Nanobody substitutions against a bacterial helicase domain protein

The target is a helicase domain protein from bacteria.

Target sequence: MSTAPVDTQISAARARAIVMEIERGLGFEPTDREFEKLGYDIESRVPGTGRLRFIEVKGRASGADTITVTRNEILHSLNKPEDFILVIVEFTGDNTHRAHYLRQPFQREPDFGVTSVNYDLADLLAQAGEPS

Starting nanobody, numbered sequentially along the chain, as is the target: EVQLVESGGGLVQPGGSLTLSCAASGSISSNNYMAWYRQAPGKKRELVAGINSGGKTYYADSVKGRFTISRDNAKNSVYLQMNSLRAEDTAVYYCAVFLIGPSVEYHWGQGTLVTVSS

Folding the sequences together gives this model.
């Protein structure tokens, strides 16, 4: 069901919408900035402190093997390691998903000339936590 | 299983008021976010207002100052007070709940029609 081919653009937009609502549920103040191509999708403010959470969202059908991360996303994560969050949304059912929050998911810059990197999803999820 | 029951929709004149109500039943986790969305014909469903379990509220810019969301945690209910209604507020309004935990679940109501017409 959720393993059927899904238009990547629709899946990405759906995953961002889910994370926007999770951030609101957690009490943060998210803004979708995907169109600005900043190396992350969502800028989520922590009330009372003015600190920002820089969130990149990847959506995947349940059972996917890898995710693709762009050079700009990796570089942004390395430049703001304490504030960058990778969120992986696994679509597990029609109205049920798992959202995995990863902090400091990347440890090194991509090799010269590489525009994107494929990461093993199981390896990333091993370091992931619940929405926080 | 979670069920959402909406009420309060109807026909109202421009400048009028309506109150929408939504009651959630079933297993509702303590960490949840309840919201109202709306969909006009030919348009995408959009967030109108939301409220988390701690009472923090969120509003679309188009409704700020006119609509007020509130909740009653003991009844697992959410309310939308709509004042100064305009023709562009005409839509089917949907109640939703996001259950936030190791699995994120969301559930939608069936919708209630609000028509703003002179």
């Amino acid at each position: 069901m959720s393993t059927a081919p899904v238009d990547t653009q629709i899946s990405a937009a759906r995953a961002r919408a889910i994370v926007m609502e999770i951030e609101r549920g957690l009490g943060f103040e998210p803004t979708d900035r995907e169109f600005e191509k900043l190396g992350y999708d969502i800028e989520s403010r922590v009330p009372g402190t003015g600190r920002l959470r820089f969130i990149e969202v990847k959506g995947r059908a349940s059972g996917a093997d890898t995710i693709t991360v762009t050079r700009n996303e990796i570089l942004h994560s390395l430049n703001k390691p304490e504030d960058f969050i990778l969120v992986i949304v696994e679509f597990t059912g029609d109205n049920t998903h798992r959202a995995h929050y990863l902090r400091q998911p990347f440890q090194r810059e991509p090799d010269f000339g590489v525009t994107s990197v494929n990461y093993d999803l199981a390896d990333l999820l091993a370091q992931a936590g619940e929405p926080s | 299983e979670v069920q959402l029951v909406e009420s309060g929709g109807g026909l109202v004149q421009p400048g009028g008021s309506l109150t929408l109500s939504c009651a959630a039943s079933g297993s509702i986790s303590s960490n949840n976010y309840m919201a109202w969305y709306r969909q006009a014909p030919g348009k995408k469903r959009e967030l109108v207002a939301g409220i988390n379990s701690g009472g923090k509220t969120y509003y679309a810019d188009s409704v700020k100052g006119r609509f007020t969301i509130s909740r009653d945690n003991a009844k697992n209910s959410v309310y939308l007070q709509m004042n100064s209604l305009r023709a562009e507020d005409t839509a089917v309004y949907y109640c939703a709940v996001f259950l936030i935990g190791p699995s994120v679940e969301y559930h939608w109501g069936q919708g209630t029609l609000v028509t703003v017409s002179s």

All structures and binding effects described here are computed predictions, not measurements.

1. In the binder's CDR3, F98 rests against target E21, and E105 against target T96. Which direction does predicted binding move with F98L/E105D? Downward. The variant cannot be placed reliably on the target, so there are no new contacts to explain the loss or single out either substitution. The starting design stays.

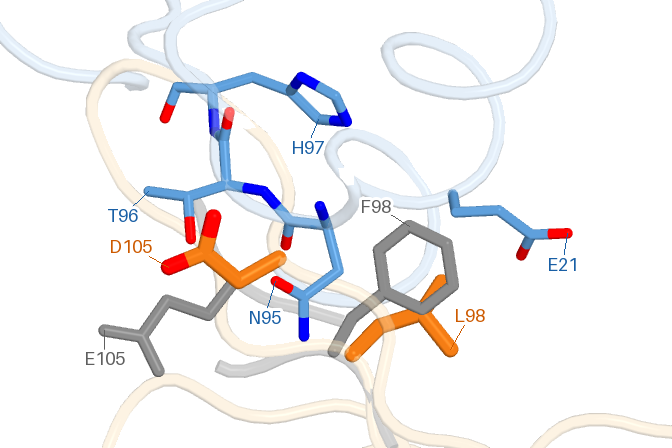
F98L/E105D laid onto the earlier pose, with old side chains gray, new ones orange, and target E21, N95, T96 and H97 blue. Throughout, dashed lines are the polar contacts of just the one model drawn; the text follows the consensus of the predictions, so the two can differ.

2. Binder S103 only grazes target H97 and R98, while binder Y106 hydrogen-bonds to target R14, D94 and N95 and lies against N95 and H97. Is predicted binding impaired by S103Y/Y106F? Not at all; it's enhanced. In a shifted pose, Y103 packs against target R98 and H100. F106 meets target I18 and H97 and forms a backbone hydrogen bond with the latter. The added packing may outweigh the lost polar contacts, though neither substitution is tested alone. Both are carried forward.

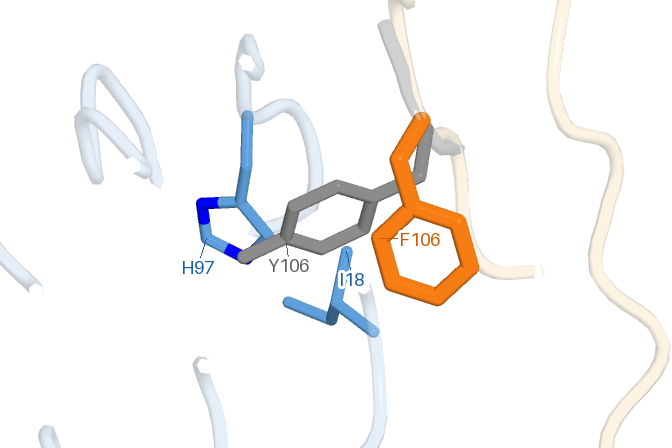
Y106F beside target I18 and H97, with the old binder laid onto the new pose.

3. The binder's Y58, in CDR2, leans on target R24 and hydrogen-bonds to its backbone, while binder H107 touches and hydrogen-bonds to target T96. Is binding predicted to be tighter or looser after Y58E/H107N? Looser. N107 preserves the contacts with target T96, but E58 finds no lasting partner, and binder Y33 and N52 lose packing on the target helix. Removing the ring at 58 is the likelier cause. Neither substitution is kept.

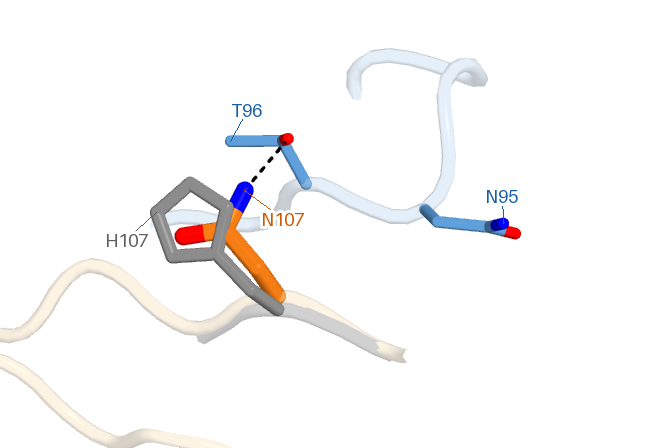
H107N beside target N95 and T96.

4. Binder V104 sits against target I22 and P131, its backbone bonded to that of target A99, and binder H107 bonds to target T96. In the computational model, does V104E/H107T tighten or loosen the complex? It loosens it greatly. No dependable pose emerges. A carboxylate among nonpolar side chains would plausibly be costly, although H107T may contribute. The variant is dropped.

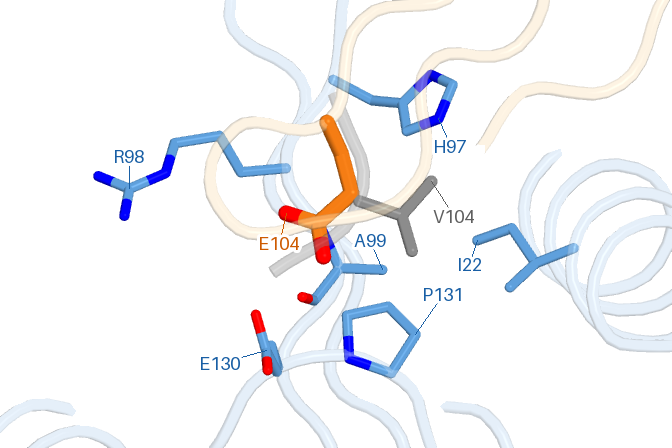
V104E among target I22, H97, A99 and P131.

5. Binder Y58 bonds to the backbone of target R24, binder F98 contacts target I18, E21 and I22, and binder P102 skims target G129 through P131. Would Y58F/F98Y/P102A help or hurt the modelled interaction? Hurt. F58 still rests on target R24 but lacks the hydroxyl for the bond, Y98 loses target I18, and A102 just brushes target G129. The lost bond and reduced nonpolar contact could both matter. The best design so far is unchanged.

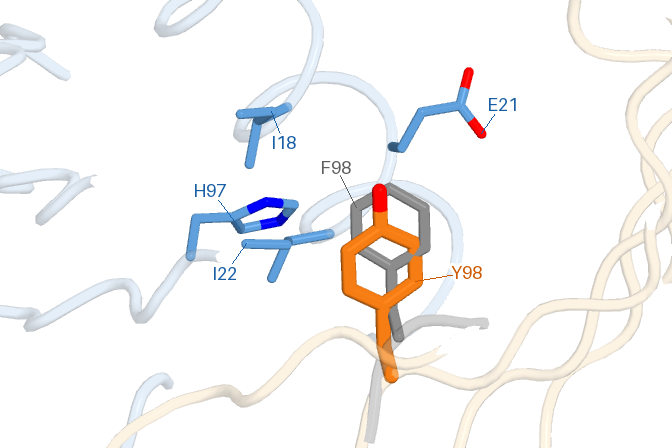
F98Y near target I18, E21, I22 and H97.

6. The binder's N31, in CDR1, has no stable contact, while its F98 touches target I18, E21 and I22 and its E105 touches target T96. Which way does predicted binding move with N31L/F98L/E105D? Upward. L31 reaches target L26, L98 retains target E21 and I22, and D105 adds a hydrogen bond to target T96. Binder Y37 and N52 gain bonds to target E21 and the G25 backbone, respectively. The leucine pairing at 31 may supply useful hydrophobic contact. F98L/E105D lost in variant 1, but the background has changed too, so N31L cannot take sole credit. All three are carried forward.

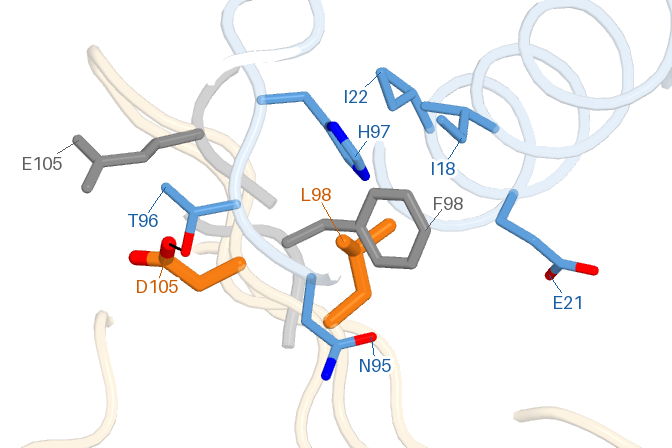
F98L/E105D with target I18, E21, I22 and T96.

7. Binder L31 now touches target L26, binder Y58 bonds to the backbone of target R24 and F28, and binder D105 bonds to target T96. Is modelled binding impaired by L31F/Y58H/D105A? Yes, severely. F31 still meets target L26, but H58 trades the backbone bonds for a bond to target R24, and A105 scarcely reaches the target. Disrupted hydrogen bonding at 58 and 105 is a likely explanation. None of these is kept.

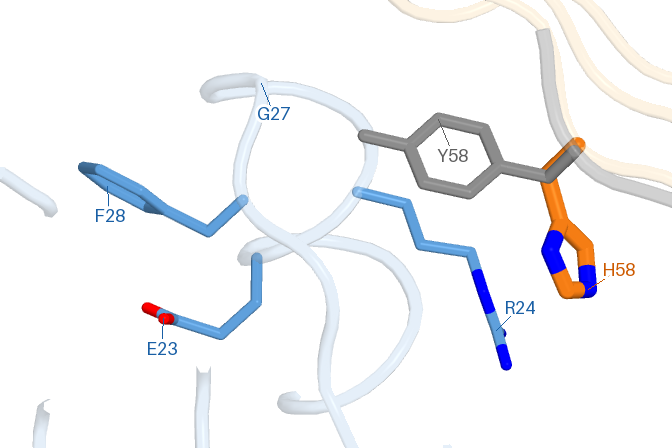
Y58H near target E23, R24, G27 and F28.

8. Binder N52 bonds to the backbone of target G25, binder K56 forms a salt bridge with target E29, and binder Y103 lies on target T96 and R98. Should we expect tighter or looser binding after N52Y/K56Q/Y103T? Much looser. The pose moves: Y52 bonds to the backbone of target R24, T103 touches target R98 and H100, and Q56 disengages. Binder Y33 and Y58 also lose hydrogen bonds. The missing charge pair and extra bulk at 52 may unsettle CDR2. The variant is discarded.

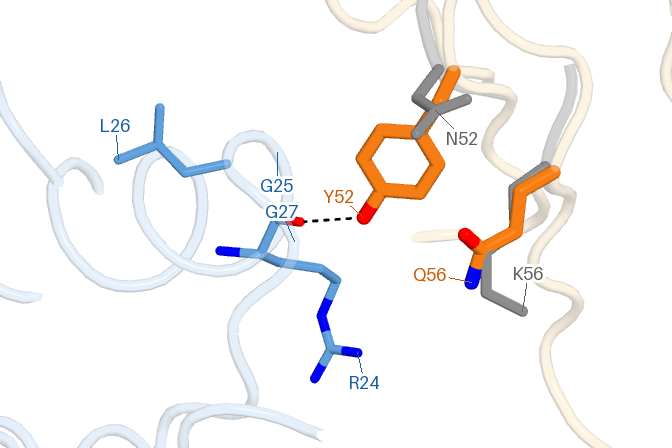
N52Y/K56Q beside target R24 through G27, with the old binder laid onto the new pose.

9. Binder I100 contacts target G25 and P131, and binder Y103 covers target T96 and R98. Does I100T/Y103H tighten or loosen the computed complex? It loosens it sharply. No trustworthy arrangement is found, so contacts offer no explanation. Both replacements are smaller and more polar, which might weaken CDR3 packing. Neither is retained.

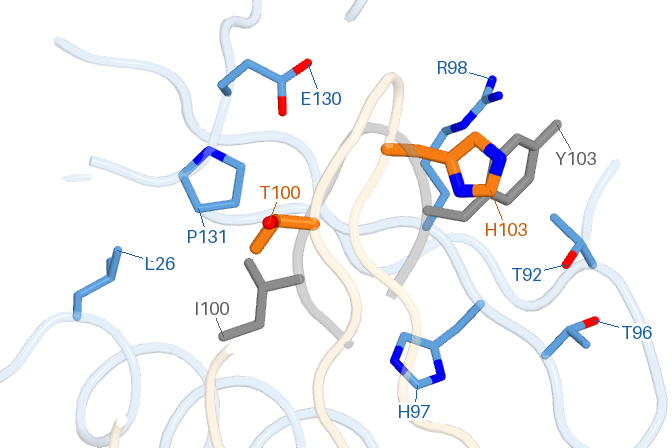
I100T/Y103H with target L26, T96, R98 and P131.

10. Binder P102 rests on target E130, while binder V104 packs against target I22 and H97 and pairs with the H97 backbone. Would P102D/V104Q help or hurt the predicted interaction? Hurt, badly. D102 brings a negative charge close to target E130, suggesting repulsion. Q104 keeps the backbone pairing and adds a bond to the backbone of target A99, but puts a polar side chain against target I22. Binder N52 and D105 lose hydrogen bonds. The best design so far stands.

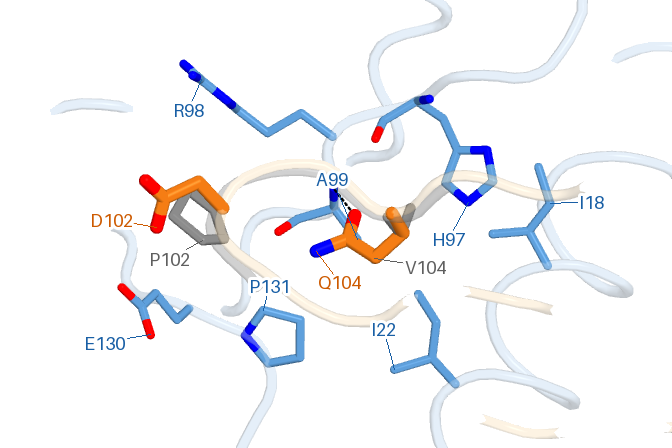
P102D/V104Q with target I22, H97, A99 and E130.

11. The binder's Y33, in CDR1, hydrogen-bonds to target E21 and lies over R24 and G25, while binder D105 bonds to target T96. Which direction does computed binding take with Y33E/D105L? Steeply downward. The variant has no reliable pose. As a chemical inference, glutamate could repel target E21, and leucine's side chain cannot replace the bond to target T96. Both are dropped.

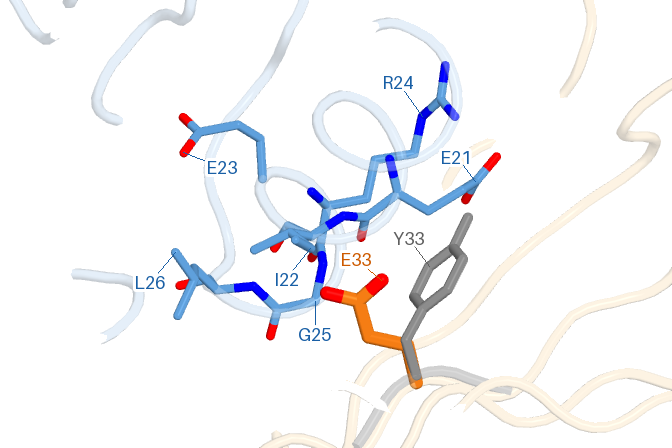
Y33E laid onto the earlier pose, beside target E21 through L26.

12. Binder Y33 again starts bonded to target E21, with binder P102 against target E130. Is predicted binding impaired by Y33W/P102T? Yes, heavily. The binder's placement becomes uncertain, leaving the cause open. Tryptophan may not fit where tyrosine's hydroxyl reaches target E21, or losing proline may make CDR3 too flexible. Neither substitution stays.

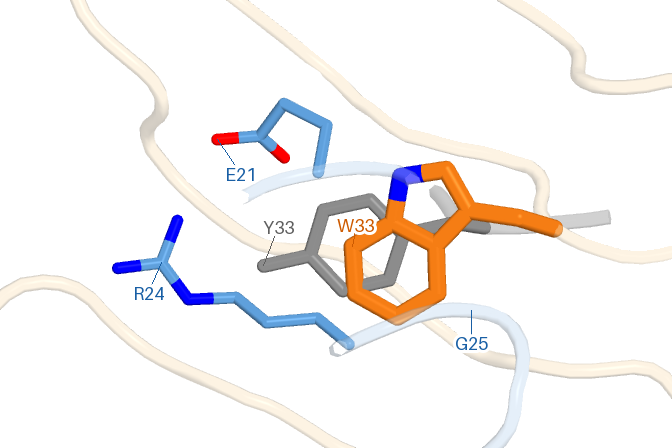
Y33W beside target E21, R24 and G25.

13. Binder D105 bonds to target T96, and binder F106 nestles among target I18, E21, N95 and H97, pairing with the N95 backbone. Is modelled binding tighter or looser after D105Y/F106W? Far looser. The binder shifts, leaving Y105 grazing target H97 and W106 hardly meeting target E21 and H97. Binder Y33 loses its hydrogen bond. Two enlarged neighbours may be more than this surface accommodates, and the variant is set aside.

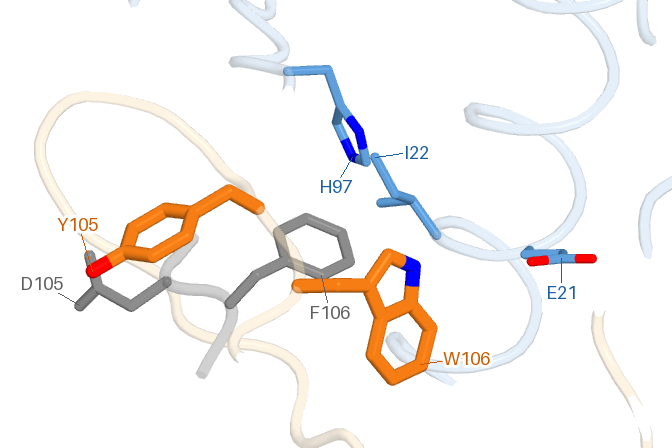
D105Y/F106W near target E21, I22 and H97, with the old binder laid onto the new pose.

14. Binder K56 lies along target G27 and E29, forming a salt bridge with the latter, and binder V104 contacts target I22 and H97. In the model, does K56M/V104T tighten or loosen the complex? It loosens it. M56 preserves the packing without the salt bridge. T104 touches target I22 and P131 but loses the backbone bond to target H97. Similar shape seems insufficient when charge and polarity change, though the two effects cannot be separated. Neither is kept.

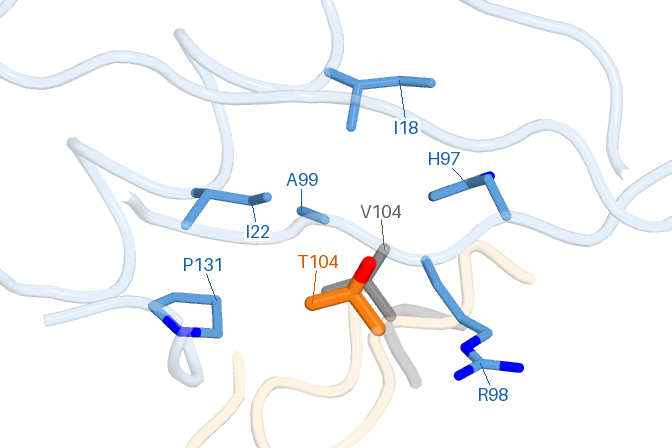
V104T among target I18, I22, H97 and P131.

15. Binder Y58 bonds to the backbone of target R24 and F28, binder L98 touches target E21 and I22, and binder I100 touches target G25 and P131. Would Y58F/L98F/I100V be expected to help or hurt the interaction? Hurt, by a wide margin. In an altered pose, F58 loses the hydrogen bonds, F98 keeps only target I22, and V100 meets target L26 and P131. Binder D105 gains a salt bridge with target R98, but binder Y33 loses its bond to target E21. Poorer anchoring on the helix probably outweighs the gains. The variant is dropped.

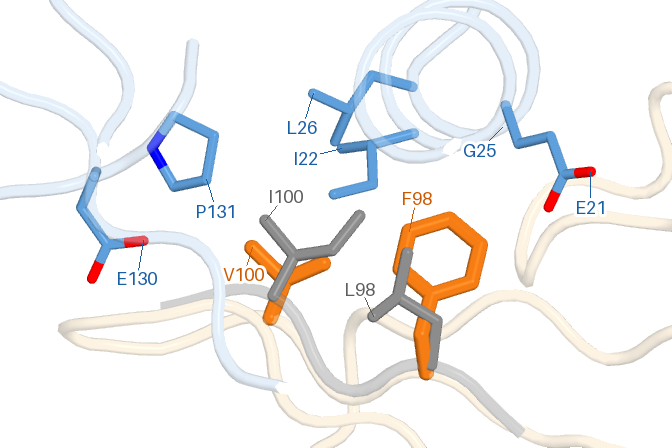
L98F/I100V near target E21, I22, L26 and P131, with the old binder laid onto the new pose.

16. Binder P102 touches target E130, binder Y103 lies on target T96 and R98, and binder F106 contacts target I18, E21, N95 and H97. Which way does predicted binding go with P102R/Y103P/F106Y? Far downward. The binder relocates, with R102 forming a salt bridge to target E36, Y106 bonding to target E109, and P103 making no consistent contact. Binder V104 and D105 lose their bonds to the target strand. Proline at 103 might distort this segment, but any of the three could contribute. None is carried forward.

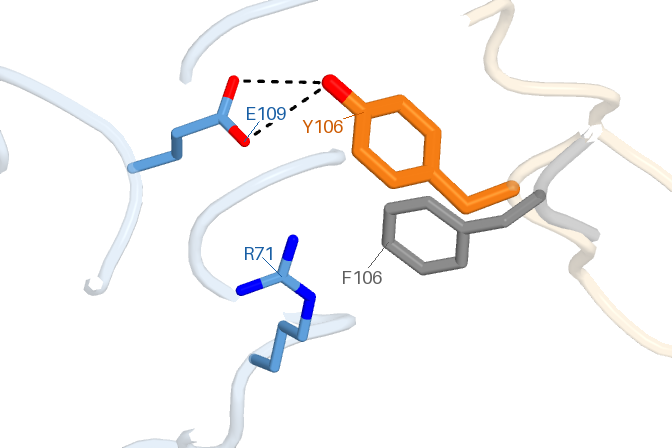
F106Y near target R71 and E109, with the old binder laid onto the new pose.

The best design overall is variant 6, which carries N31L/F98L/S103Y/E105D/Y106F relative to the start. It is predicted to bind far better than the starting nanobody, with moderate confidence in the modelled interface.

Final sequence: EVQLVESGGGLVQPGGSLTLSCAASGSISSLNYMAWYRQAPGKKRELVAGINSGGKTYYADSVKGRFTISRDNAKNSVYLQMNSLRAEDTAVYYCAVLLIGPYVDFHWGQGTLVTVSS

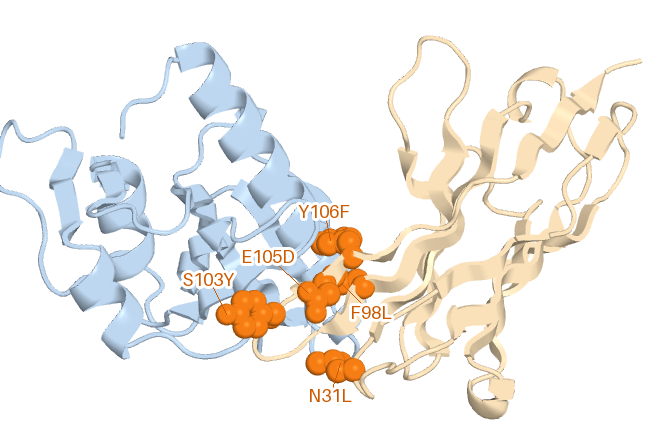
The final complex, with the target pale blue, the binder pale orange, and side chains that differ from the start as orange spheres.

What does this target want from a binder? The predictions favor holding both the target helix from I18 to L26 and the strand from T96 to R98. Around the helix, they favor binder Y33 and Y37 bonding to target E21, binder N52 and Y58 bonding to exposed backbone, leucine at 31 against target L26, and a positive side chain at 56 opposite target E29.

In the binder's CDR3, they favor aliphatic L98, I100 and V104, proline at 102, aromatic Y103 and F106, and a short hydrogen-bond acceptor at 105. The backbone at 104 and 106 pairs with target H97 and N95.

They disfavor acidic residues at binder 33, 58 and 102, polar replacements at 100 and 104, losing the hydroxyl at 58 or the charge at 56, and larger rings at 33, 52, 105 and 106. Because every variant combines substitutions, these preferences for individual positions remain inferences.